# Substitutions in a minibinder against a TetR C-terminal domain-containing protein

The target is the tetracycline repressor TetR C-terminal domain-containing protein from Pseudonocardia sp. MH-G8.

Target sequence: MGRRADRRDHRAVDQHGLVGVYRLQWRLYRRHPWLAELLSVTRPPLVPEAMAHSEWTLQALDELGLPPPERTRAALALPALVRGLALGAAGELRAERETRMRTAQWWSVVDAEVSSLLGSGRLPRLAEVEQAAVVDDVDGVFDHALTTYLDGLSQTHPSGV

Starting binder sequence: MSKLVEELLEALESLSPEEIESVAEDALDDLRDEFADGENDEKFQRAAAKLFYIVLAYVAENR

This is the structural model for those sequences.
């Protein structure tokens, strides 16, 4: 723990440090979908390395100016954000394989109903989402969520009134 | 199997920062192969967690 904090001596210790480390978590989960599922099917394992990462996260949030209760909320929210999106991506890949192997016709029927609803004009904002070509950009969704969340913490959690 | 993963993680802790990244990626592939054989228990979860967070520590230090 202390050895890790000491080894950050010349890097920018700021919001970019948090973004970089949590983007790495995302990349590891994306390259290893089994990892997100393995680490998230139970309570997070309490290994010393995970505790050191939590301490590092709390230190970075402290340096952003978050008071203790807000640090705790953010330190719980950040890994949940990464894992939740990673689990969603891994689960979708698994569902596509199982459905295509067993019920390819089922996917076709669901898609047709979705297309009919989107073409009805009753769901105009949802129709825009399908056409925006960002619905399959799971990496872009992750980056948007992470950076927006951290930007919000820096702007919306002042210690003063 | 669990013993093998634990020994691998201890070896990672003794390596230089540059060596950690390469060995960690190889070890993640090895863990994946072990998991794909259907063996999934608490020891593998702990080993995967250790490796995952060691790699995070490495990158936090060596951007």
């Amino acid at each position: 723990m202390g050895r890790r904090a000491d080894r950050r001596d010349h890097r920018a210790v700021d919001q970019h440090g948090l973004v970089g480390v949590y983007r790495l978590q995302w990349r590891l989960y994306r390259r290893h979908p089994w990892l997100a599922e393995l680490l998230s099917v139970t309570r997070p394992p309490l290994v010393p390395e995970a505790m050191a990462h939590s301490e590092w996260t709390l230190q970075a949030l402290d340096e952003l100016g978050l008071p203790p209760p807000e640090r705790t909320r953010a330190a719980l929210a950040l890994p949940a954000l990464v894992r939740g999106l990673a689990l969603g991506a891994a689960g979708e890949l698994r569902a596509e394989r199982e459905t295509r192997m067993r019920t390819a016709q089922w996917w076709s029927v669901v898609d047709a109903e979705v297309s009919s609803l989107l073409g009805s004009g009753r769901l105009p904002r949802l129709a825009e989402v399908e056409q925006a070509a960002v619905v399959d950009d799971v990496d872009g969704v992750f980056d948007h969520a992470l950076t927006t969340y951290l930007d919000g913490l820096s702007q919306t959690h002042p210690s003063g009134v | 199997m669990s013993k093998l993963v634990e020994e691998l993680l201890e070896a990672l802790e003794s390596l230089s920062p540059e060596e950690i990244e390469s060995v960690a990626e190889d070890a993640l592939d090895d863990l994946r192969d072990e998991f794909a054989d259907g063996e999934n228990d608490e020891k593998f979860q702990r080993a995967a967690a250790k490796l995952f967070y060691i790699v995070l520590a490495y990158v936090a230090e060596n951007r």

All complexes described here are computed models, and every binding outcome is a prediction drawn from them rather than a measurement.

## Y53R

The first mutant places arginine at binder Y53, a helix 3 tyrosine that lies against target E49, A50 and H53. The result is a large predicted loss of affinity. No reliable binding arrangement emerges, so the arginine's contacts are unknown. Although target E49 offers a possible charge partner, this partly enclosed position may accommodate a long, charged side chain poorly. The starting design remains the current lead.

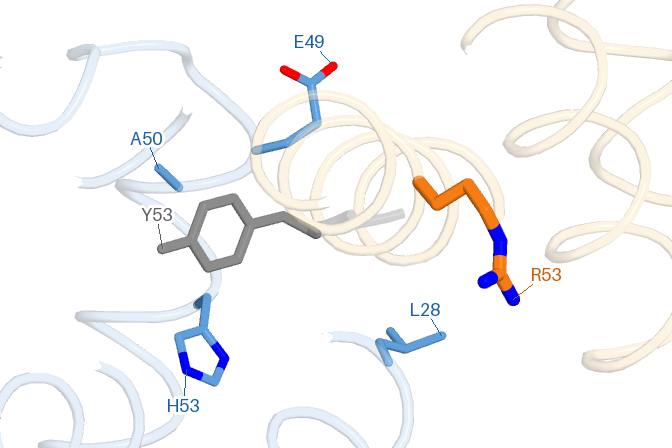
Y53R laid onto the earlier design's pose, with the old side chain in gray, the new one in orange and target L28, E49, A50 and H53 in blue. Only one of the repeated predictions is pictured each time, with dashes for its possible hydrogen bonds; a bond that most other predictions lack is treated as absent in the text.

## R32P

In binder helix 2, R32 rests against target W34. Replacing it with proline is predicted to weaken binding, and the substitution is dropped. The model cannot place this mutant with confidence. Proline lacks the amide hydrogen needed for helical hydrogen bonding, so it may distort helix 2 as well as remove the long side chain that covers the tryptophan.

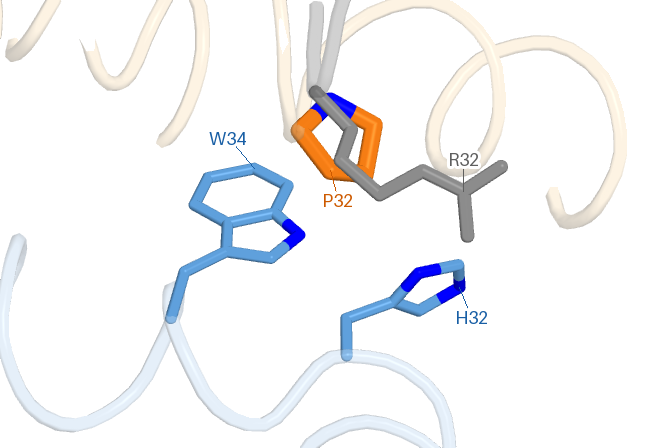
R32P in close-up with target H32 and W34.

## A48L

Binder A48, in helix 3, only grazes target W34, L35 and L38. Leucine at this position is expected to reduce affinity relative to the current lead, so alanine stays. The mutant's position on the target is uncertain. Crowding is a plausible cause, since light contact with hydrophobic neighbors need not mean there is room for a larger side chain.

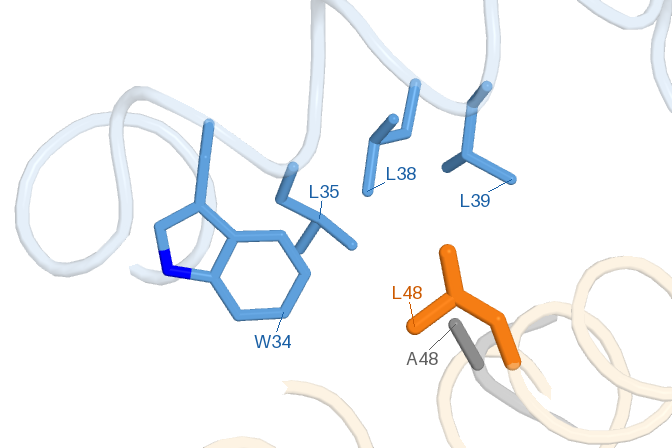
A48L beside target W34, L35, L38 and L39.

## L31E

Glutamate replaces binder L31, a helix 2 residue with no persistent target contact. A predicted loss follows, and leucine is retained. The modeled complex is too uncertain to supply new contacts. The leucine may help hold the binder's own helices together, a role for which a charged group is poorly suited.

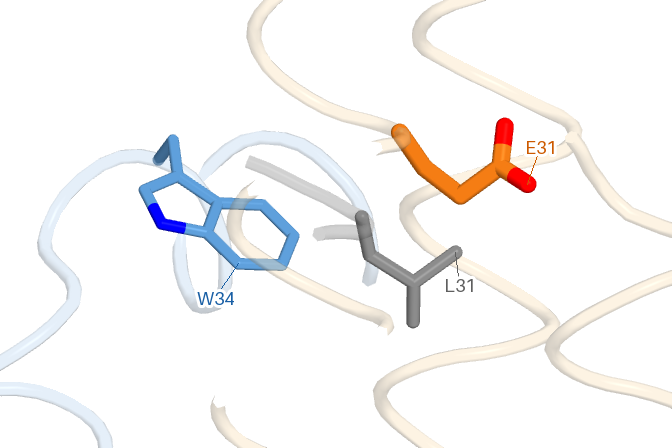
L31E laid onto the earlier design's pose, with target W34.

## A60E

This mutant changes binder A60, which meets target W56 from late in helix 3, to glutamate. Predicted affinity is essentially unchanged, and the current lead stands. The glutamate keeps the contact with target W56, reaches V21 and forms a hydrogen bond to H53. The cost of drawing a carboxylate partly out of water may offset these additions.

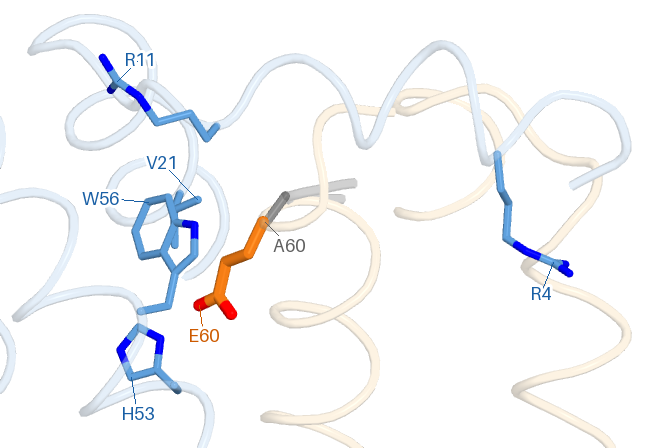
A60E with target residues including V21, H53 and W56.

## L28E and F44M

Two binder residues change together. L28 in helix 2, which sits against target H32 and W34, becomes glutamate, while F44 in helix 3, which brushes target L38, becomes methionine. The pair is predicted to weaken binding greatly and is discarded. No well-defined complex is obtained. Putting a charge where leucine covers aromatic rings could be costly, but this mutant alone cannot apportion the effect.

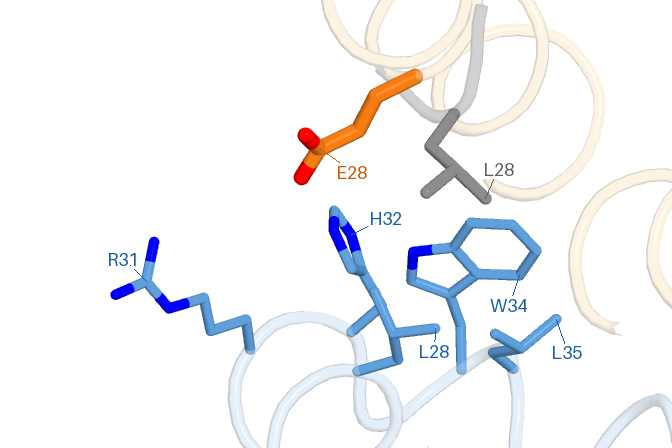
L28E laid onto the earlier design's pose, with target L28, R31, H32, W34 and L35.

## K50E

Binder K50, in helix 3, contacts target V47 and E49 and forms a salt bridge with the latter. Glutamate reverses its charge. This substitution is expected to enhance affinity greatly, and the mutant becomes the current lead. Binder E50 keeps only the contact with target V47, so the local interactions do not explain the result. Evidently a salt bridge in a model is no guarantee that the residue forming it is the most favorable choice.

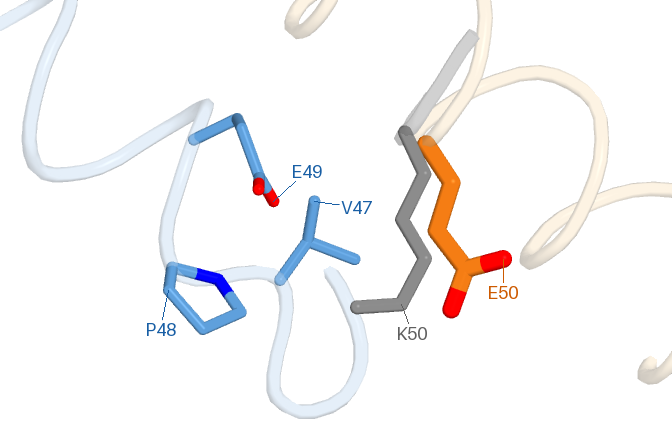
K50E next to target V47, P48 and E49.

## F44M

F44M is now made alone in the current lead, which carries K50E and in which binder F44 lies against target W34 and L38. Binding is predicted to weaken, so phenylalanine is kept. Methionine reaches the same two target residues. The difference may lie in the quality of the fit, with a rigid aromatic ring complementing the tryptophan and leucine better than a flexible thioether chain.

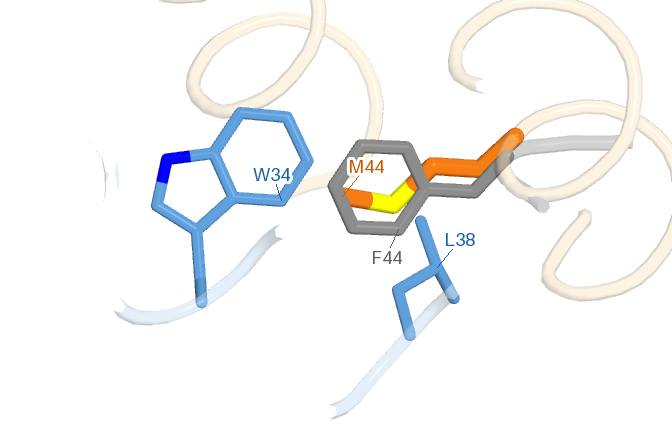
F44M with target W34 and L38.

## L28I and R32N

In binder helix 2, L28 now touches target H32, W34 and L35, and R32 also leans on W34. Changing them to isoleucine and asparagine, respectively, brings a large predicted loss, and neither is carried forward. Binder I28 retains target H32 and W34 but trades target L35 for target L28, while binder N32 still meets W34. Both new residues favor helices less than those they replace, and both alter the shape presented to the tryptophan. Either could be responsible.

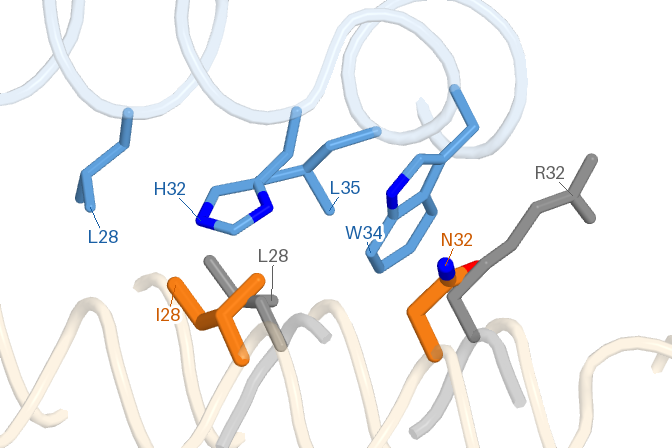
L28I and R32N facing target L28, H32, W34 and L35.

## E25D and A57N

Binder E25, in helix 2, contacts target R31 and forms a salt bridge with it, whereas binder A57, in helix 3, has no lasting target contact. They become aspartate and asparagine. Together the substitutions are predicted to strengthen binding, and both join K50E in the current lead.

The shorter D25 preserves the salt bridge and adds contact with target H32, including a hydrogen bond. N57 lies against target H53 and hydrogen-bonds to the backbone of target E49. Short polar side chains appear to suit both sites, although their separate contributions are unresolved.

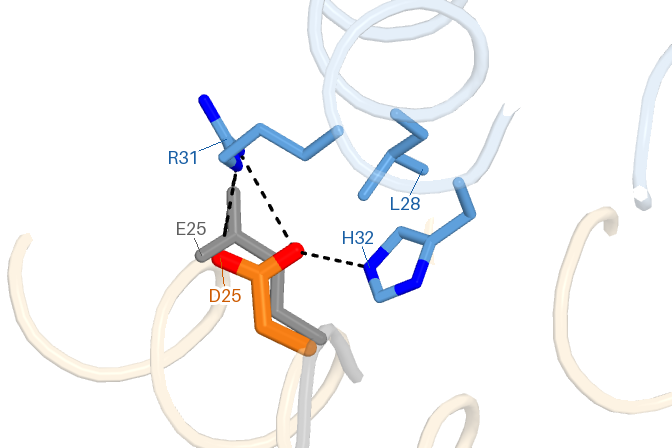
E25D with target L28, R31 and H32.

## R63Q

The binder's C-terminal residue, R63, lies beyond helix 3 and makes only glancing contact with target V21. Glutamine here gives a predicted gain and is added to the current lead. Q63 settles against target G17 and forms a hydrogen bond to its backbone. Glycine leaves the main chain accessible, and a shorter, neutral amide may approach it more readily than arginine does.

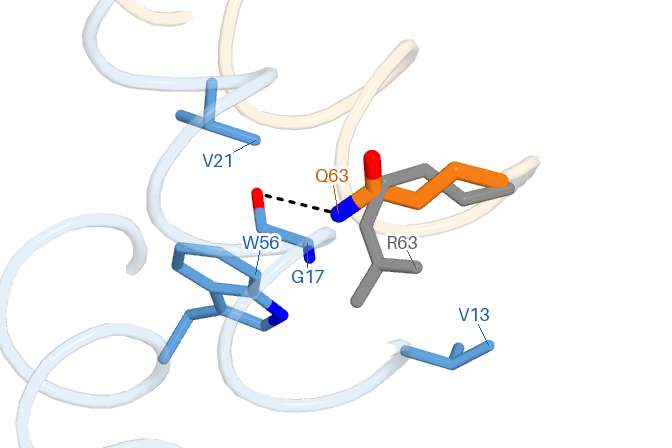
R63Q near target V13, G17, V21 and W56.

## N40D

Aspartate replaces N40, a binder loop residue that does not consistently reach the target. No appreciable change in affinity is predicted, and the substitution is not adopted. D40 likewise stays clear of the target, so its added charge probably faces solvent.

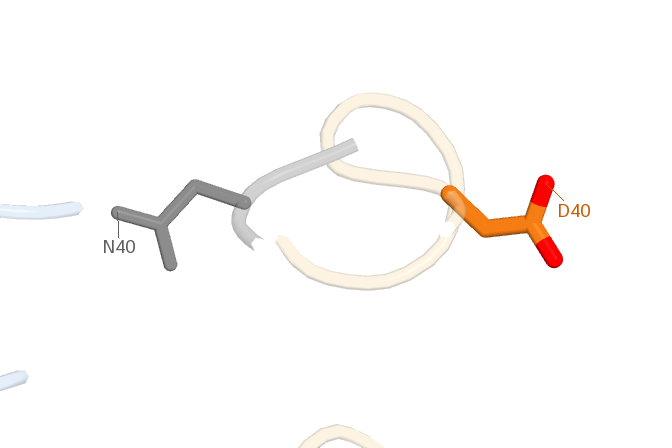
N40D with the old binder laid onto the new pose and no target residue close enough to be drawn.

## R46V

Binder R46, which touches target V47 from helix 3, is changed to valine. The mutant is expected to bind about as well as the current lead, which stays in place. V46 contacts target P45 instead, and a hydrogen bond that binder N57 makes to the backbone of target H53 in the current lead disappears. Exchanging one contact on this nonpolar target loop for another may be a roughly even trade.

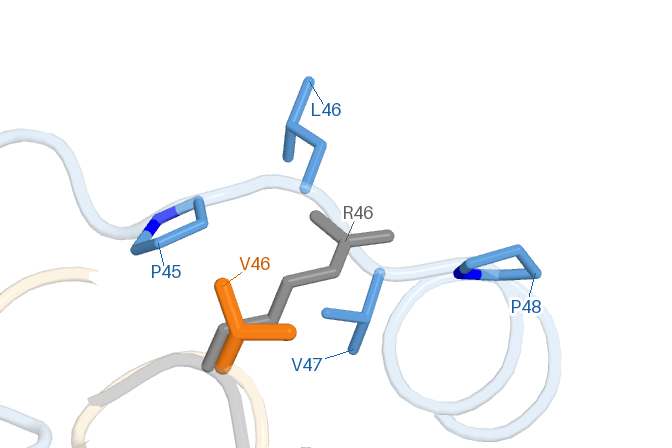
R46V alongside target P45, L46, V47 and P48.

## Y53A

Binder Y53, still lying against target E49, A50 and H53, is shortened to alanine. Predicted binding holds about level, and the current lead keeps its tyrosine. A53 retains target E49 and A50 but loses H53. Elsewhere, binder E21 gains contact with target R27, and binder A49 loses target V47. The ring thus seems dispensable in this background, suggesting that the predicted loss with Y53R owes more to introducing arginine than to removing tyrosine.

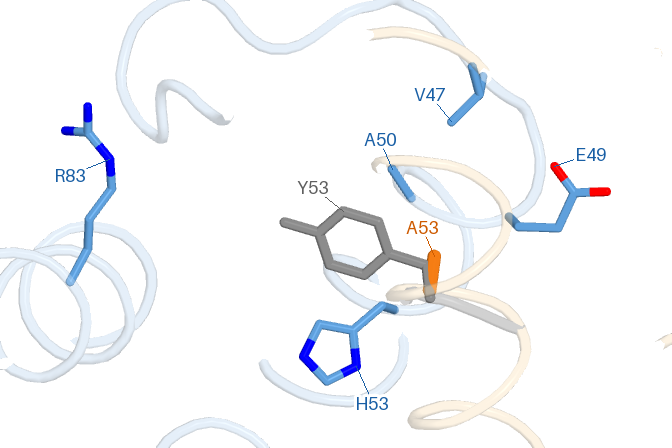
Y53A with target V47, E49, A50, H53 and R83.

## A48S and A49P

Adjacent alanines in binder helix 3 are replaced: A48, at the fringe of target W34, L35 and L38, by serine, and A49, which touches target V47, by proline. The combination is expected to reduce affinity and is set aside.

S48 meets target W34, and P49 reaches target L39, P45 and V47. Binder Q45, however, no longer rests on target L38, and binder N57 exchanges its hydrogen bond to the backbone of target H53 for another to that residue. These shifts would fit a helix disturbed by proline, but a polar serine in hydrophobic surroundings may also contribute.

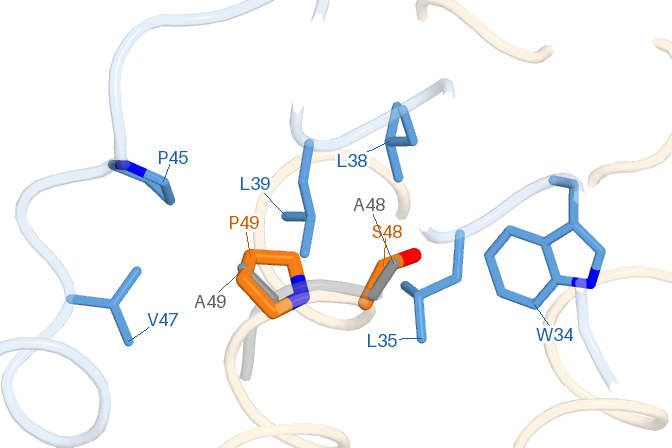
A48S and A49P with target W34, L35, L38, L39, P45 and V47.

## N57M

Methionine replaces binder N57, which contacts target H53 and hydrogen-bonds to the backbones of target E49 and H53. The predicted effect on affinity is negligible, so asparagine remains. M57 gives up the hydrogen bonds and extends across target A52, H53 and W56. Broader nonpolar contact may compensate for the lost polar interactions.

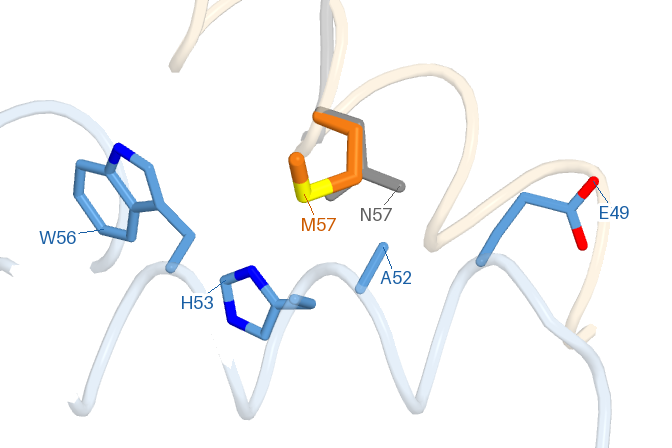
N57M beside target E49, A52, H53 and W56.

## L56D

Binder L56, in helix 3, sits against target L24, Q25 and H53. With aspartate in its place, predicted affinity is much the same, and the current lead is retained. D56 hydrogen-bonds to target Q25 and H53 and stays in contact with the histidine, so these polar partners may make the charge tolerable.

The wider interface also adjusts. Binder E42 and V55 gain contacts with target P45 and L24, respectively, while binder Q45 and N57 cease to rest on target P45 and H53. Binder Q63 loses its hydrogen bond to target G17.

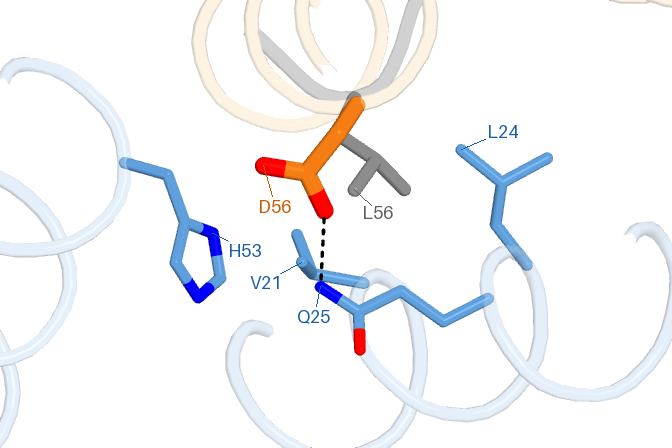
L56D with target V21, L24, Q25 and H53.

## The resulting design

The best design overall carries E25D, K50E, A57N and R63Q. It shows a large predicted gain over the starting binder, and its interface is modeled with confidence.

Final binder sequence: MSKLVEELLEALESLSPEEIESVADDALDDLRDEFADGENDEKFQRAAAELFYIVLNYVAENQ

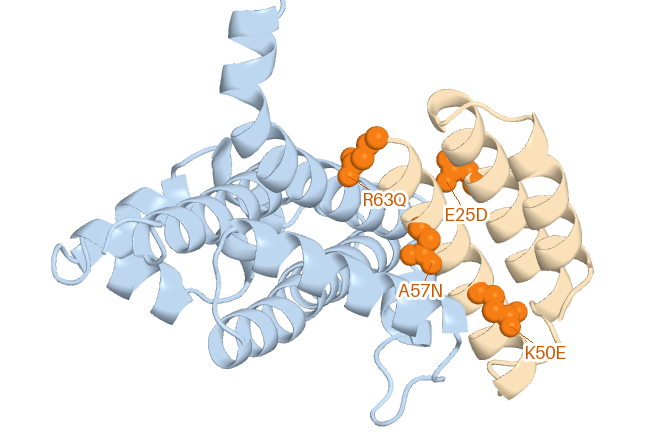
The whole final complex, with the target in pale blue, the binder in pale orange and the side chains changed by E25D, K50E, A57N and R63Q as orange spheres.

## What the predictions favor

The predictions favor a binder that preserves the fit around target W34, L35 and L38. Phenylalanine is preferred to methionine at binder position 44. Leucine at 28, arginine at 32 and a small alanine at 48 are also worth keeping, since every mutant altering them brings a predicted loss, though several carry a second substitution. Binder Q45 hydrogen-bonds to the backbone of target L38, and binder F52 lies among target Q25, L28, Y29, L35 and L39. Both appear central in the model, but neither is tested.

Around this patch, the clearest preference is for glutamate over lysine at binder position 50, despite the nearby like charge of target E49. Glutamine is favored at 63, where it reaches the backbone of target G17. Binder D25 and N57 are favored as a pair, hydrogen-bonding in the final model to target H32 and to the backbones of target E49 and H53, respectively.

The binder face near target H53 and W56 is more permissive: alanine at 53, aspartate at 56, methionine at 57 and glutamate at 60 each leave predicted affinity about level. The predictions argue against arginine at binder position 53, leucine at 48, glutamate at 31 and proline at 32. On the less certain evidence of paired substitutions, they also disfavor glutamate or isoleucine at 28 and proline at 49.